# A nanobody against a DUF2750 domain: reading an interface edit by edit

The target is a DUF2750 domain-containing protein from Bacteroidota, and the binder is a nanobody of 120 residues. Both chains are numbered sequentially from their first residue, so the nanobody numbers do not follow an antibody scheme.

Target sequence: MLTSKQIDEILAKTPLKRYKYFMRTAVKEEQIWSLSNDEGWLLLDLASNQDKSAFAVFPHEEFAEIFHRQVGYEGFSAVPLDLYEFIEWLDGLEAEHIEVAVFPTPDLQSVVVRAAHLKDDFQAEFDKDKDENED

Starting nanobody: QVQLQESGGGLVQAGGSLRLSCAASGSISFIDAMGWYRQAPGKQRELVAHSAFLLHDKYADSVKGRFTISRDNAKNTVYLQMNSLKPEDTAVYYCNARIKVGRGSPEDYWGQGTQVTVSS

Everything below is computed: the structures are models, the outcomes come from a model's own scoring of the interface, and nothing was measured. Whether any of these designs really binds is unknown.

## The site on the target

The modelled site has two neighbouring parts. One is a helical stretch of the target that includes Trp89, Gly92, Leu93, Ala95 and Glu96, followed by His97 and Ile98 in a loop. The other runs from the strand residues Ser36 and Asn37 into a loop with Asp38, Glu39, Gly40, Trp41 and Leu43. The site therefore offers greasy surface, exposed backbone and acidic side chains close together.

The starting nanobody met the helix with Phe30 in CDR1, which packed against Gly92, Ala95 and Glu96, and with Phe53 in CDR2, which lay against Trp89, Gly92 and Leu93. Its Leu54 reached the target's Leu43, Trp89 and Leu93, and its backbone hydrogen-bonded to the backbone of Trp41. His56 covered the strand and loop: its side chain hydrogen-bonded to Ser36 and to the backbone of Asn37, it packed on Asp38, Glu39 and Gly40, and its backbone paired with that of Glu39. In CDR3, the side chain of Lys100 hydrogen-bonded to the backbone of Ala95. Asp32 in CDR1 sat near the target's Glu96, negative beside negative.

Each step below was made on the best design so far, called the reference.

## CDR2 against the helix

Step 1 was a single edit in CDR2, Phe53 to Tyr. Predicted affinity was far lower, and the reference stayed as it was. Phe53 had been packed among the target's Trp89, Gly92 and Leu93. With Tyr53 the model no longer settled on a reliable placement, so no new contacts can be read. Tyrosine keeps the aromatic ring but adds a hydroxyl, and a likely reason is that this polar group was poorly accommodated in a mostly greasy setting.

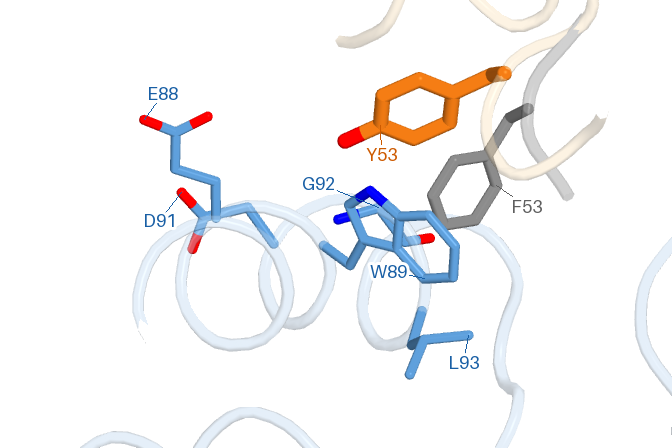
Phe53 to Tyr, with the variant laid onto the earlier design's pose, near the target's Trp89, Gly92 and Leu93; the old side chain is gray, the new one orange and the target's residues blue. In every panel, a dashed line is a polar contact in that particular model; only those that persist from model to model count as bonds in the text.

Step 2 paired Ser29 to Thr in CDR1 with Leu55 to Tyr in CDR2. The model expected higher affinity, and both edits were carried into the reference. The contacts say little about why. Residue 29 had no steady contact with the target before or after, and residue 55 only grazed Glu39 and Gly40 in either form. The gain is left unexplained, and it cannot be divided between the two edits.

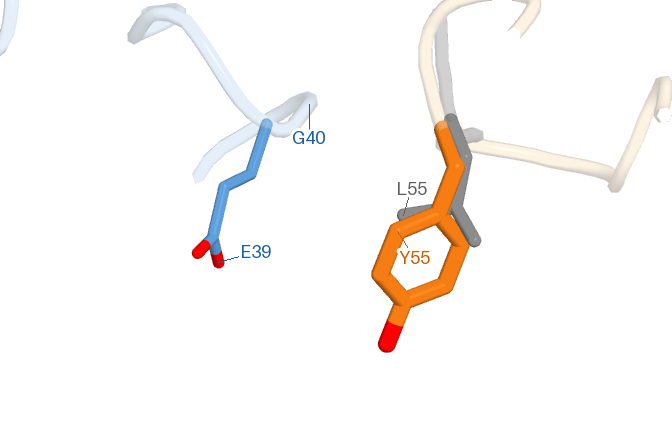
Leu55 to Tyr, beside the target's Glu39 and Gly40.

Step 3 changed three residues together: Phe30 to Val in CDR1, and Phe53 to Trp and Leu54 to Val in CDR2. Predicted affinity fell a long way, and none of the three was kept. In the reference, Phe30 covered the target's Gly92, Ala95 and Glu96, Phe53 sat on Trp89, Gly92 and Leu93, and Leu54 packed on Leu43, Trp89 and Leu93. The variant gave no dependable pose. Two side chains had become smaller and one larger, so the fit to the helix was probably disturbed, but the step does not show which edit mattered most.

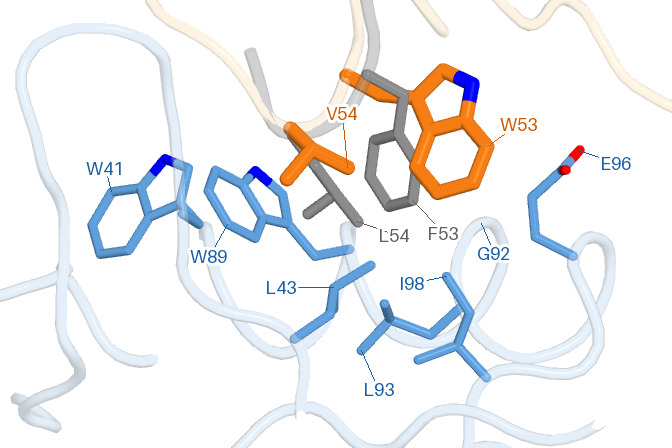
Leu54 to Val and Phe53 to Trp, with the variant laid onto the earlier design's pose, near the target's Trp41, Leu43, Trp89, Gly92 and Leu93.

## CDR1 and CDR3 around Glu96

Step 4 combined Asp32 to Arg in CDR1 with Lys100 to Arg in CDR3. This pair came out with higher predicted affinity and became part of the reference. Asp32 had faced the target's Glu96 with the same charge; Arg32 formed a salt bridge with it. Lys100 had hydrogen-bonded to the backbone of Ala95, whereas Arg100 packed on Ala95 and made a second salt bridge to Glu96. Replacing a like-charge clash with attraction probably helped, though the two edits were not separated.

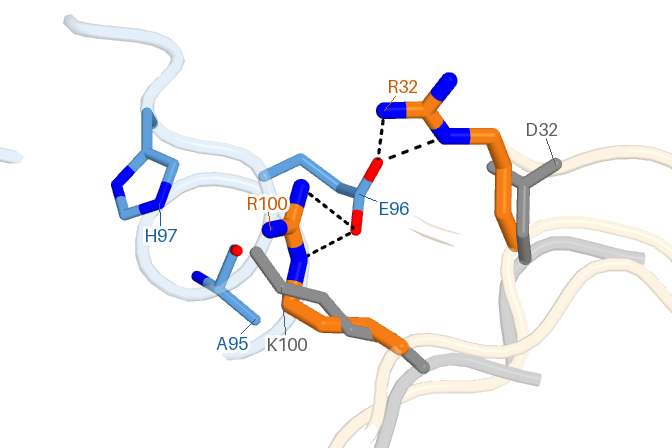
Lys100 to Arg and Asp32 to Arg, around the target's Ala95, Glu96 and His97.

Step 5 returned to CDR1 with Phe30 to Arg. The prediction was much lower affinity, so Phe30 remained. Its ring had rested on Gly92, Ala95 and Glu96 of the target, and with Arg30 the model found no trustworthy arrangement. Arginine could in principle attract Glu96, but it gives up the aromatic ring, and that loss of greasy packing seems the likelier cause.

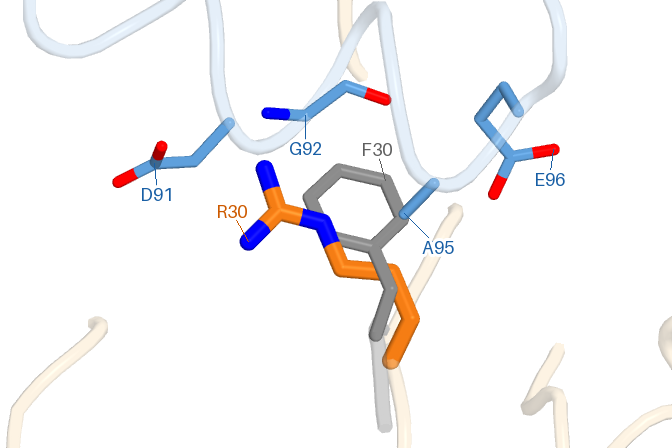
Phe30 to Arg, near the target's Asp91, Gly92, Ala95 and Glu96.

Step 6 was Ile31 to Val, also in CDR1. Predicted affinity rose, and Val31 joined the reference. Neither side chain had a steady contact with the target, so the interface offers no explanation. The edit trims a greasy side chain slightly; any benefit would have to be indirect, and the model does not show how.

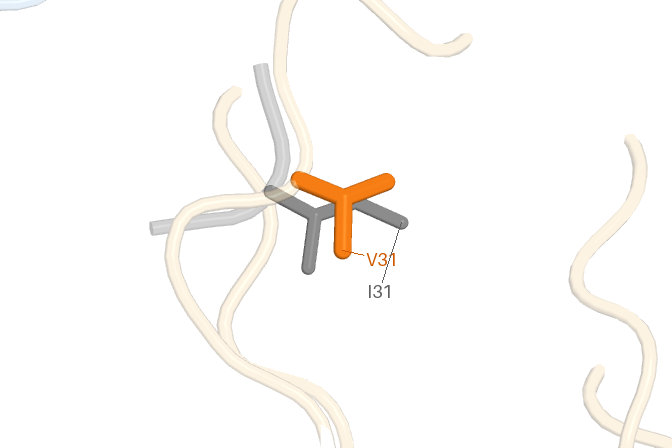
Ile31 to Val; no target residue is close enough to be drawn.

Step 7 tested Arg100 to Leu in CDR3. Affinity was predicted to be far lower, and Arg100 was retained. In the reference its side chain now hydrogen-bonded to the backbone of the target's Ala95 as well as forming the salt bridge with Glu96. Leucine can do neither, and no confident placement emerged. Losing both the charge and the polar contact is a sufficient, if inferred, reason.

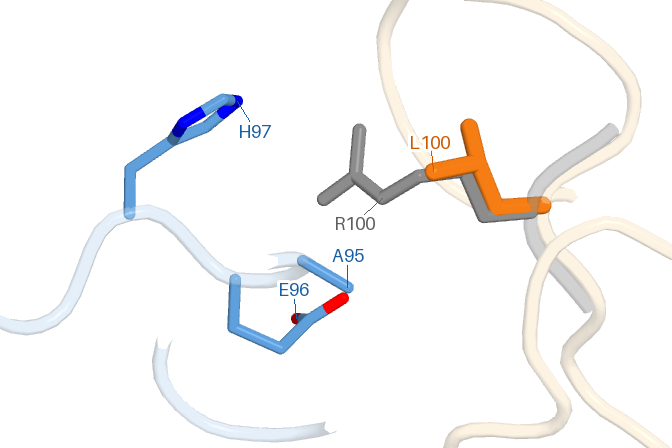
Arg100 to Leu, with the variant laid onto the earlier design's pose, near the target's Ala95, Glu96 and His97.

Step 8 joined Phe53 to Tyr in CDR2 with Arg100 to Phe in CDR3. Predicted affinity was lower, though not by the wide margin seen for Phe53 to Tyr alone in step 1, and the reference did not change. This time the contacts could be read. Tyr53 kept the packing on Trp89, Gly92 and Leu93, touched Glu96, and added hydrogen bonds to Glu96 and to the backbone of Gly92. Phe100 packed on Ala95 and Glu96 but lost the salt bridge and the backbone hydrogen bond. Elsewhere, the binder's Phe30 lost its packing on Ala95 and Glu96, while Leu54 exchanged Leu43 for the target's Phe55. The new hydrogen bonds evidently did not make up for the whole set of changes, of which the lost charge pairing may be an important part.

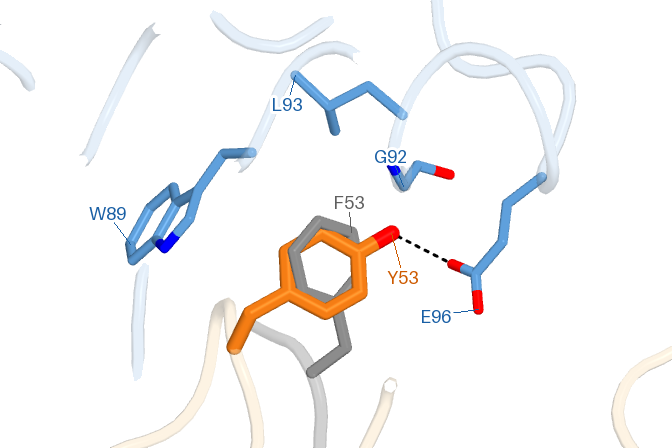
Phe53 to Tyr, with the target's Trp89, Gly92, Leu93 and Glu96.

## The CDR2 edge and the arginine beside it

Step 9 brought three edits: Tyr55 to Arg in CDR2, and Arg98 to Lys and Val101 to Thr in CDR3. The design was predicted to bind more tightly, and all three entered the reference. Tyr55 had only skimmed Glu39 and Gly40; Arg55 formed a salt bridge with the target's Glu39. Residues 98 and 101 had no steady target contact before or after. The new charge pairing is the one visible gain and a plausible reason, but the other two edits may have contributed.

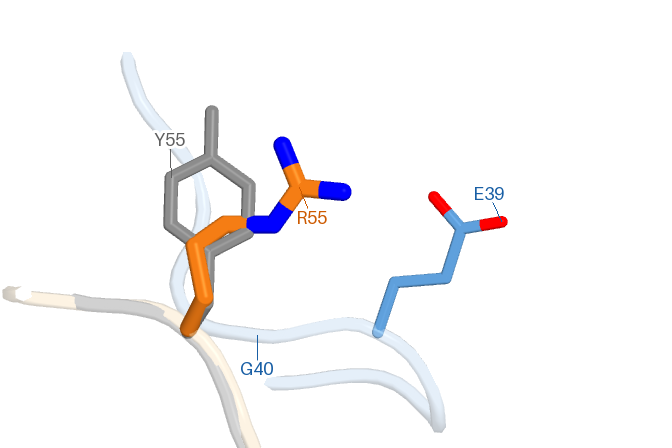
Tyr55 to Arg, beside the target's Glu39 and Gly40.

Step 10 was Arg32 to Tyr in CDR1. It sent predicted affinity sharply down, and Arg32 was kept. That arginine had both packed on the target's Glu96 and formed a salt bridge with it. Tyrosine carries no positive charge to offer, and the model gave no reliable pose. The missing charge is the simplest explanation.

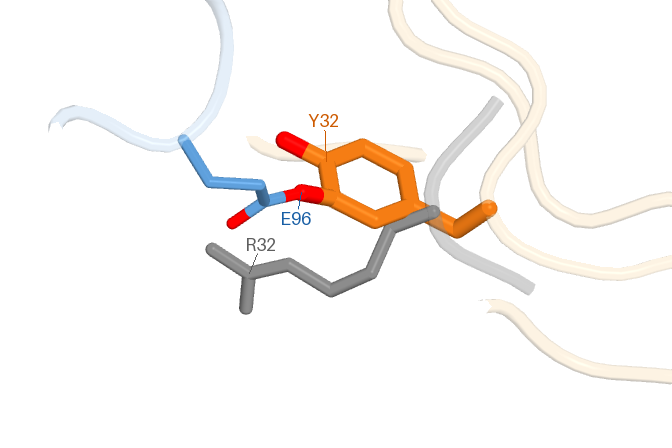
Arg32 to Tyr, near the target's Glu96.

Step 11 changed Arg32 to Leu in CDR1 and Phe53 to Leu in CDR2. Predicted affinity was again far lower, and neither edit was adopted. Leu32 still packed on Glu96 but had no salt bridge. Leu53 kept Trp89 and Gly92 but lost Leu93. The pose shifted, and the binder's Phe30 no longer packed on Glu96. One charge and one aromatic ring had gone together, so the drop cannot be assigned to either.

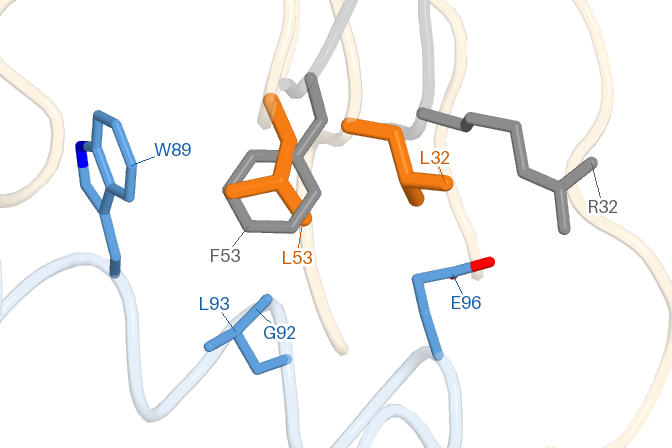
Phe53 to Leu and Arg32 to Leu, around the target's Trp89, Gly92, Leu93 and Glu96.

## The CDR2 leucine and its surroundings

Step 12 was Leu54 to Ser. The computed result was a large loss of affinity, and Leu54 stayed. Its side chain had filled the space between Leu43, Trp89 and Leu93 of the target, while its backbone hydrogen-bonded to the backbone of Trp41. Serine is small and polar, so it could not replace that greasy packing, and no confident pose was found.

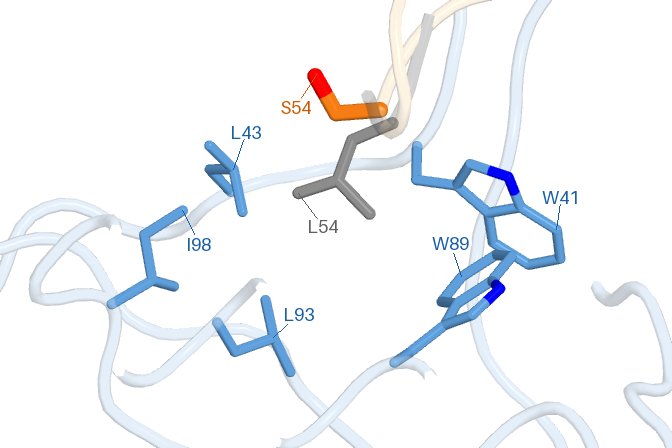
Leu54 to Ser, with the variant laid onto the earlier design's pose, near the target's Trp41, Leu43, Trp89, Leu93 and Ile98.

Step 13 altered both arginines near Glu96: Arg32 to Gln and Arg100 to Glu. Much lower affinity was predicted, leaving the reference in place. Gln32 made only slight contact with the target's Glu96, and Glu100 placed a second negative charge close to it. Both salt bridges were gone, and repulsion had probably replaced attraction at residue 100.

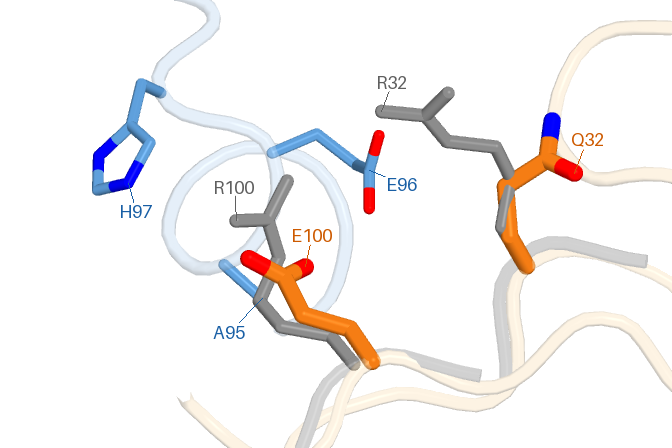
Arg100 to Glu and Arg32 to Gln, around the target's Ala95, Glu96 and His97.

Step 14 paired Phe30 to Asn in CDR1 with Arg100 to Lys in CDR3. Predicted affinity was far lower, and the reference held. Asparagine is smaller and polar, so it could not supply the ring that had covered Gly92, Ala95 and Glu96. Lysine keeps the positive charge at residue 100. The lost aromatic packing is therefore the more likely problem, but there was no dependable pose to confirm it.

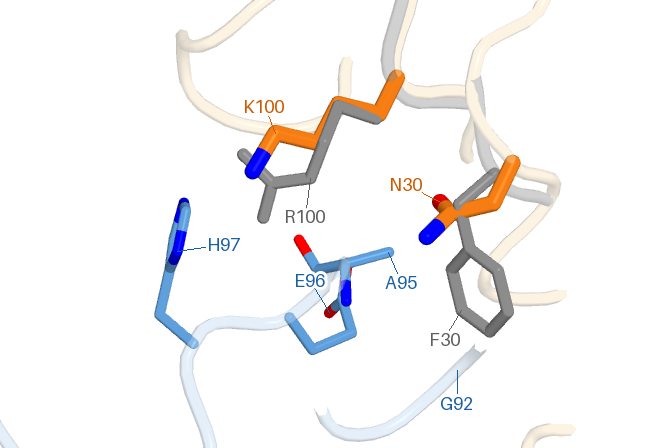
Phe30 to Asn and Arg100 to Lys, with the variant laid onto the earlier design's pose, near the target's Gly92, Ala95, Glu96 and His97.

Step 15 made three edits: Arg32 to Thr in CDR1, with Phe53 to Tyr and Arg55 to Lys in CDR2. The model put affinity far lower, and all three were dropped. Thr32 cannot pair with Glu96 as Arg32 did, while Lys55 keeps the charge that had faced Glu39. The loss of charge at residue 32 probably contributed, but without a confident pose the three effects remain tangled.

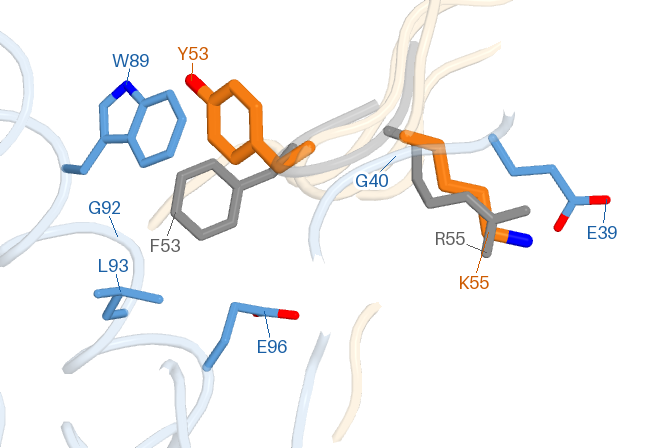
Phe53 to Tyr and Arg55 to Lys, with the variant laid onto the earlier design's pose, near the target's Glu39, Gly40, Trp89, Gly92, Leu93 and Glu96.

Step 16 was His56 to Pro in CDR2. Predicted affinity was far lower, and His56 remained. It had hydrogen-bonded through its side chain to Ser36 and the backbone of Asn37, packed on Asp38, Glu39 and Gly40, and paired backbone to backbone with Glu39. Proline has no polar side chain and stiffens the chain, which probably cost much of this network; the model offered no reliable pose.

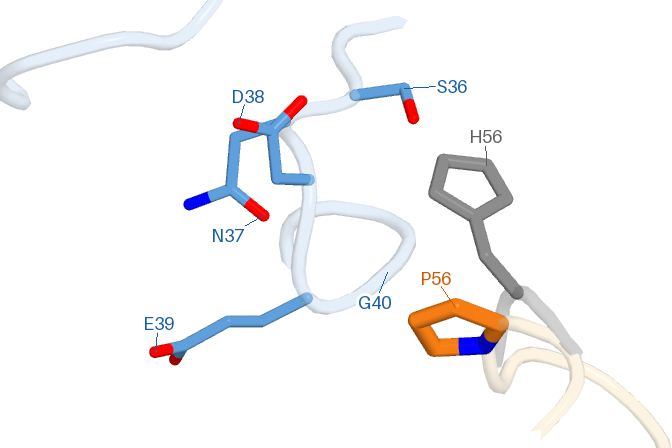
His56 to Pro, near the target's Ser36, Asn37, Asp38, Glu39 and Gly40.

## The resulting design and what this target wants

The best design was the one reached at step 9. It differs from the start by Ser29 to Thr, Ile31 to Val, Asp32 to Arg, Leu55 to Arg, Arg98 to Lys, Lys100 to Arg and Val101 to Thr, and its predicted affinity is far higher than the starting nanobody's.

Final nanobody: QVQLQESGGGLVQAGGSLRLSCAASGSITFVRAMGWYRQAPGKQRELVAHSAFLRHDKYADSVKGRFTISRDNAKNTVYLQMNSLKPEDTAVYYCNAKIRTGRGSPEDYWGQGTQVTVSS

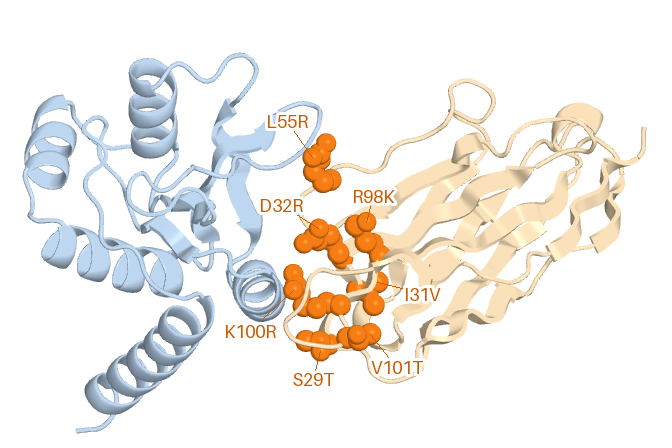
The whole final complex, with the target in pale blue, the binder in pale orange, and the side chains that differ from the start as orange spheres.

The predictions favor a greasy core with positive charge around it. At binder residues 30 and 53 they favor phenylalanine, facing the target's helix. Arginine at 30 did badly alone, as did tyrosine at 53; the other replacements there were tested only in combination. At 54 they favor leucine, with serine clearly disfavored and valine tried only alongside other edits.

Around the target's Glu96, arginine is favored at 32 and 100. Losing it for tyrosine at 32 or leucine at 100 was costly in single edits, and a negative charge near Glu96 is best avoided. Lysine at 100 remains unresolved, because it was replaced or introduced only together with other changes. Arginine at 55 is a reasonable partner for Glu39, though its benefit was never isolated. His56 should be kept for its polar contacts with the strand and loop, and proline avoided there.

The gains that came with edits at 29, 31, 98 and 101 have no visible basis in contacts, so they are weak grounds for a general rule.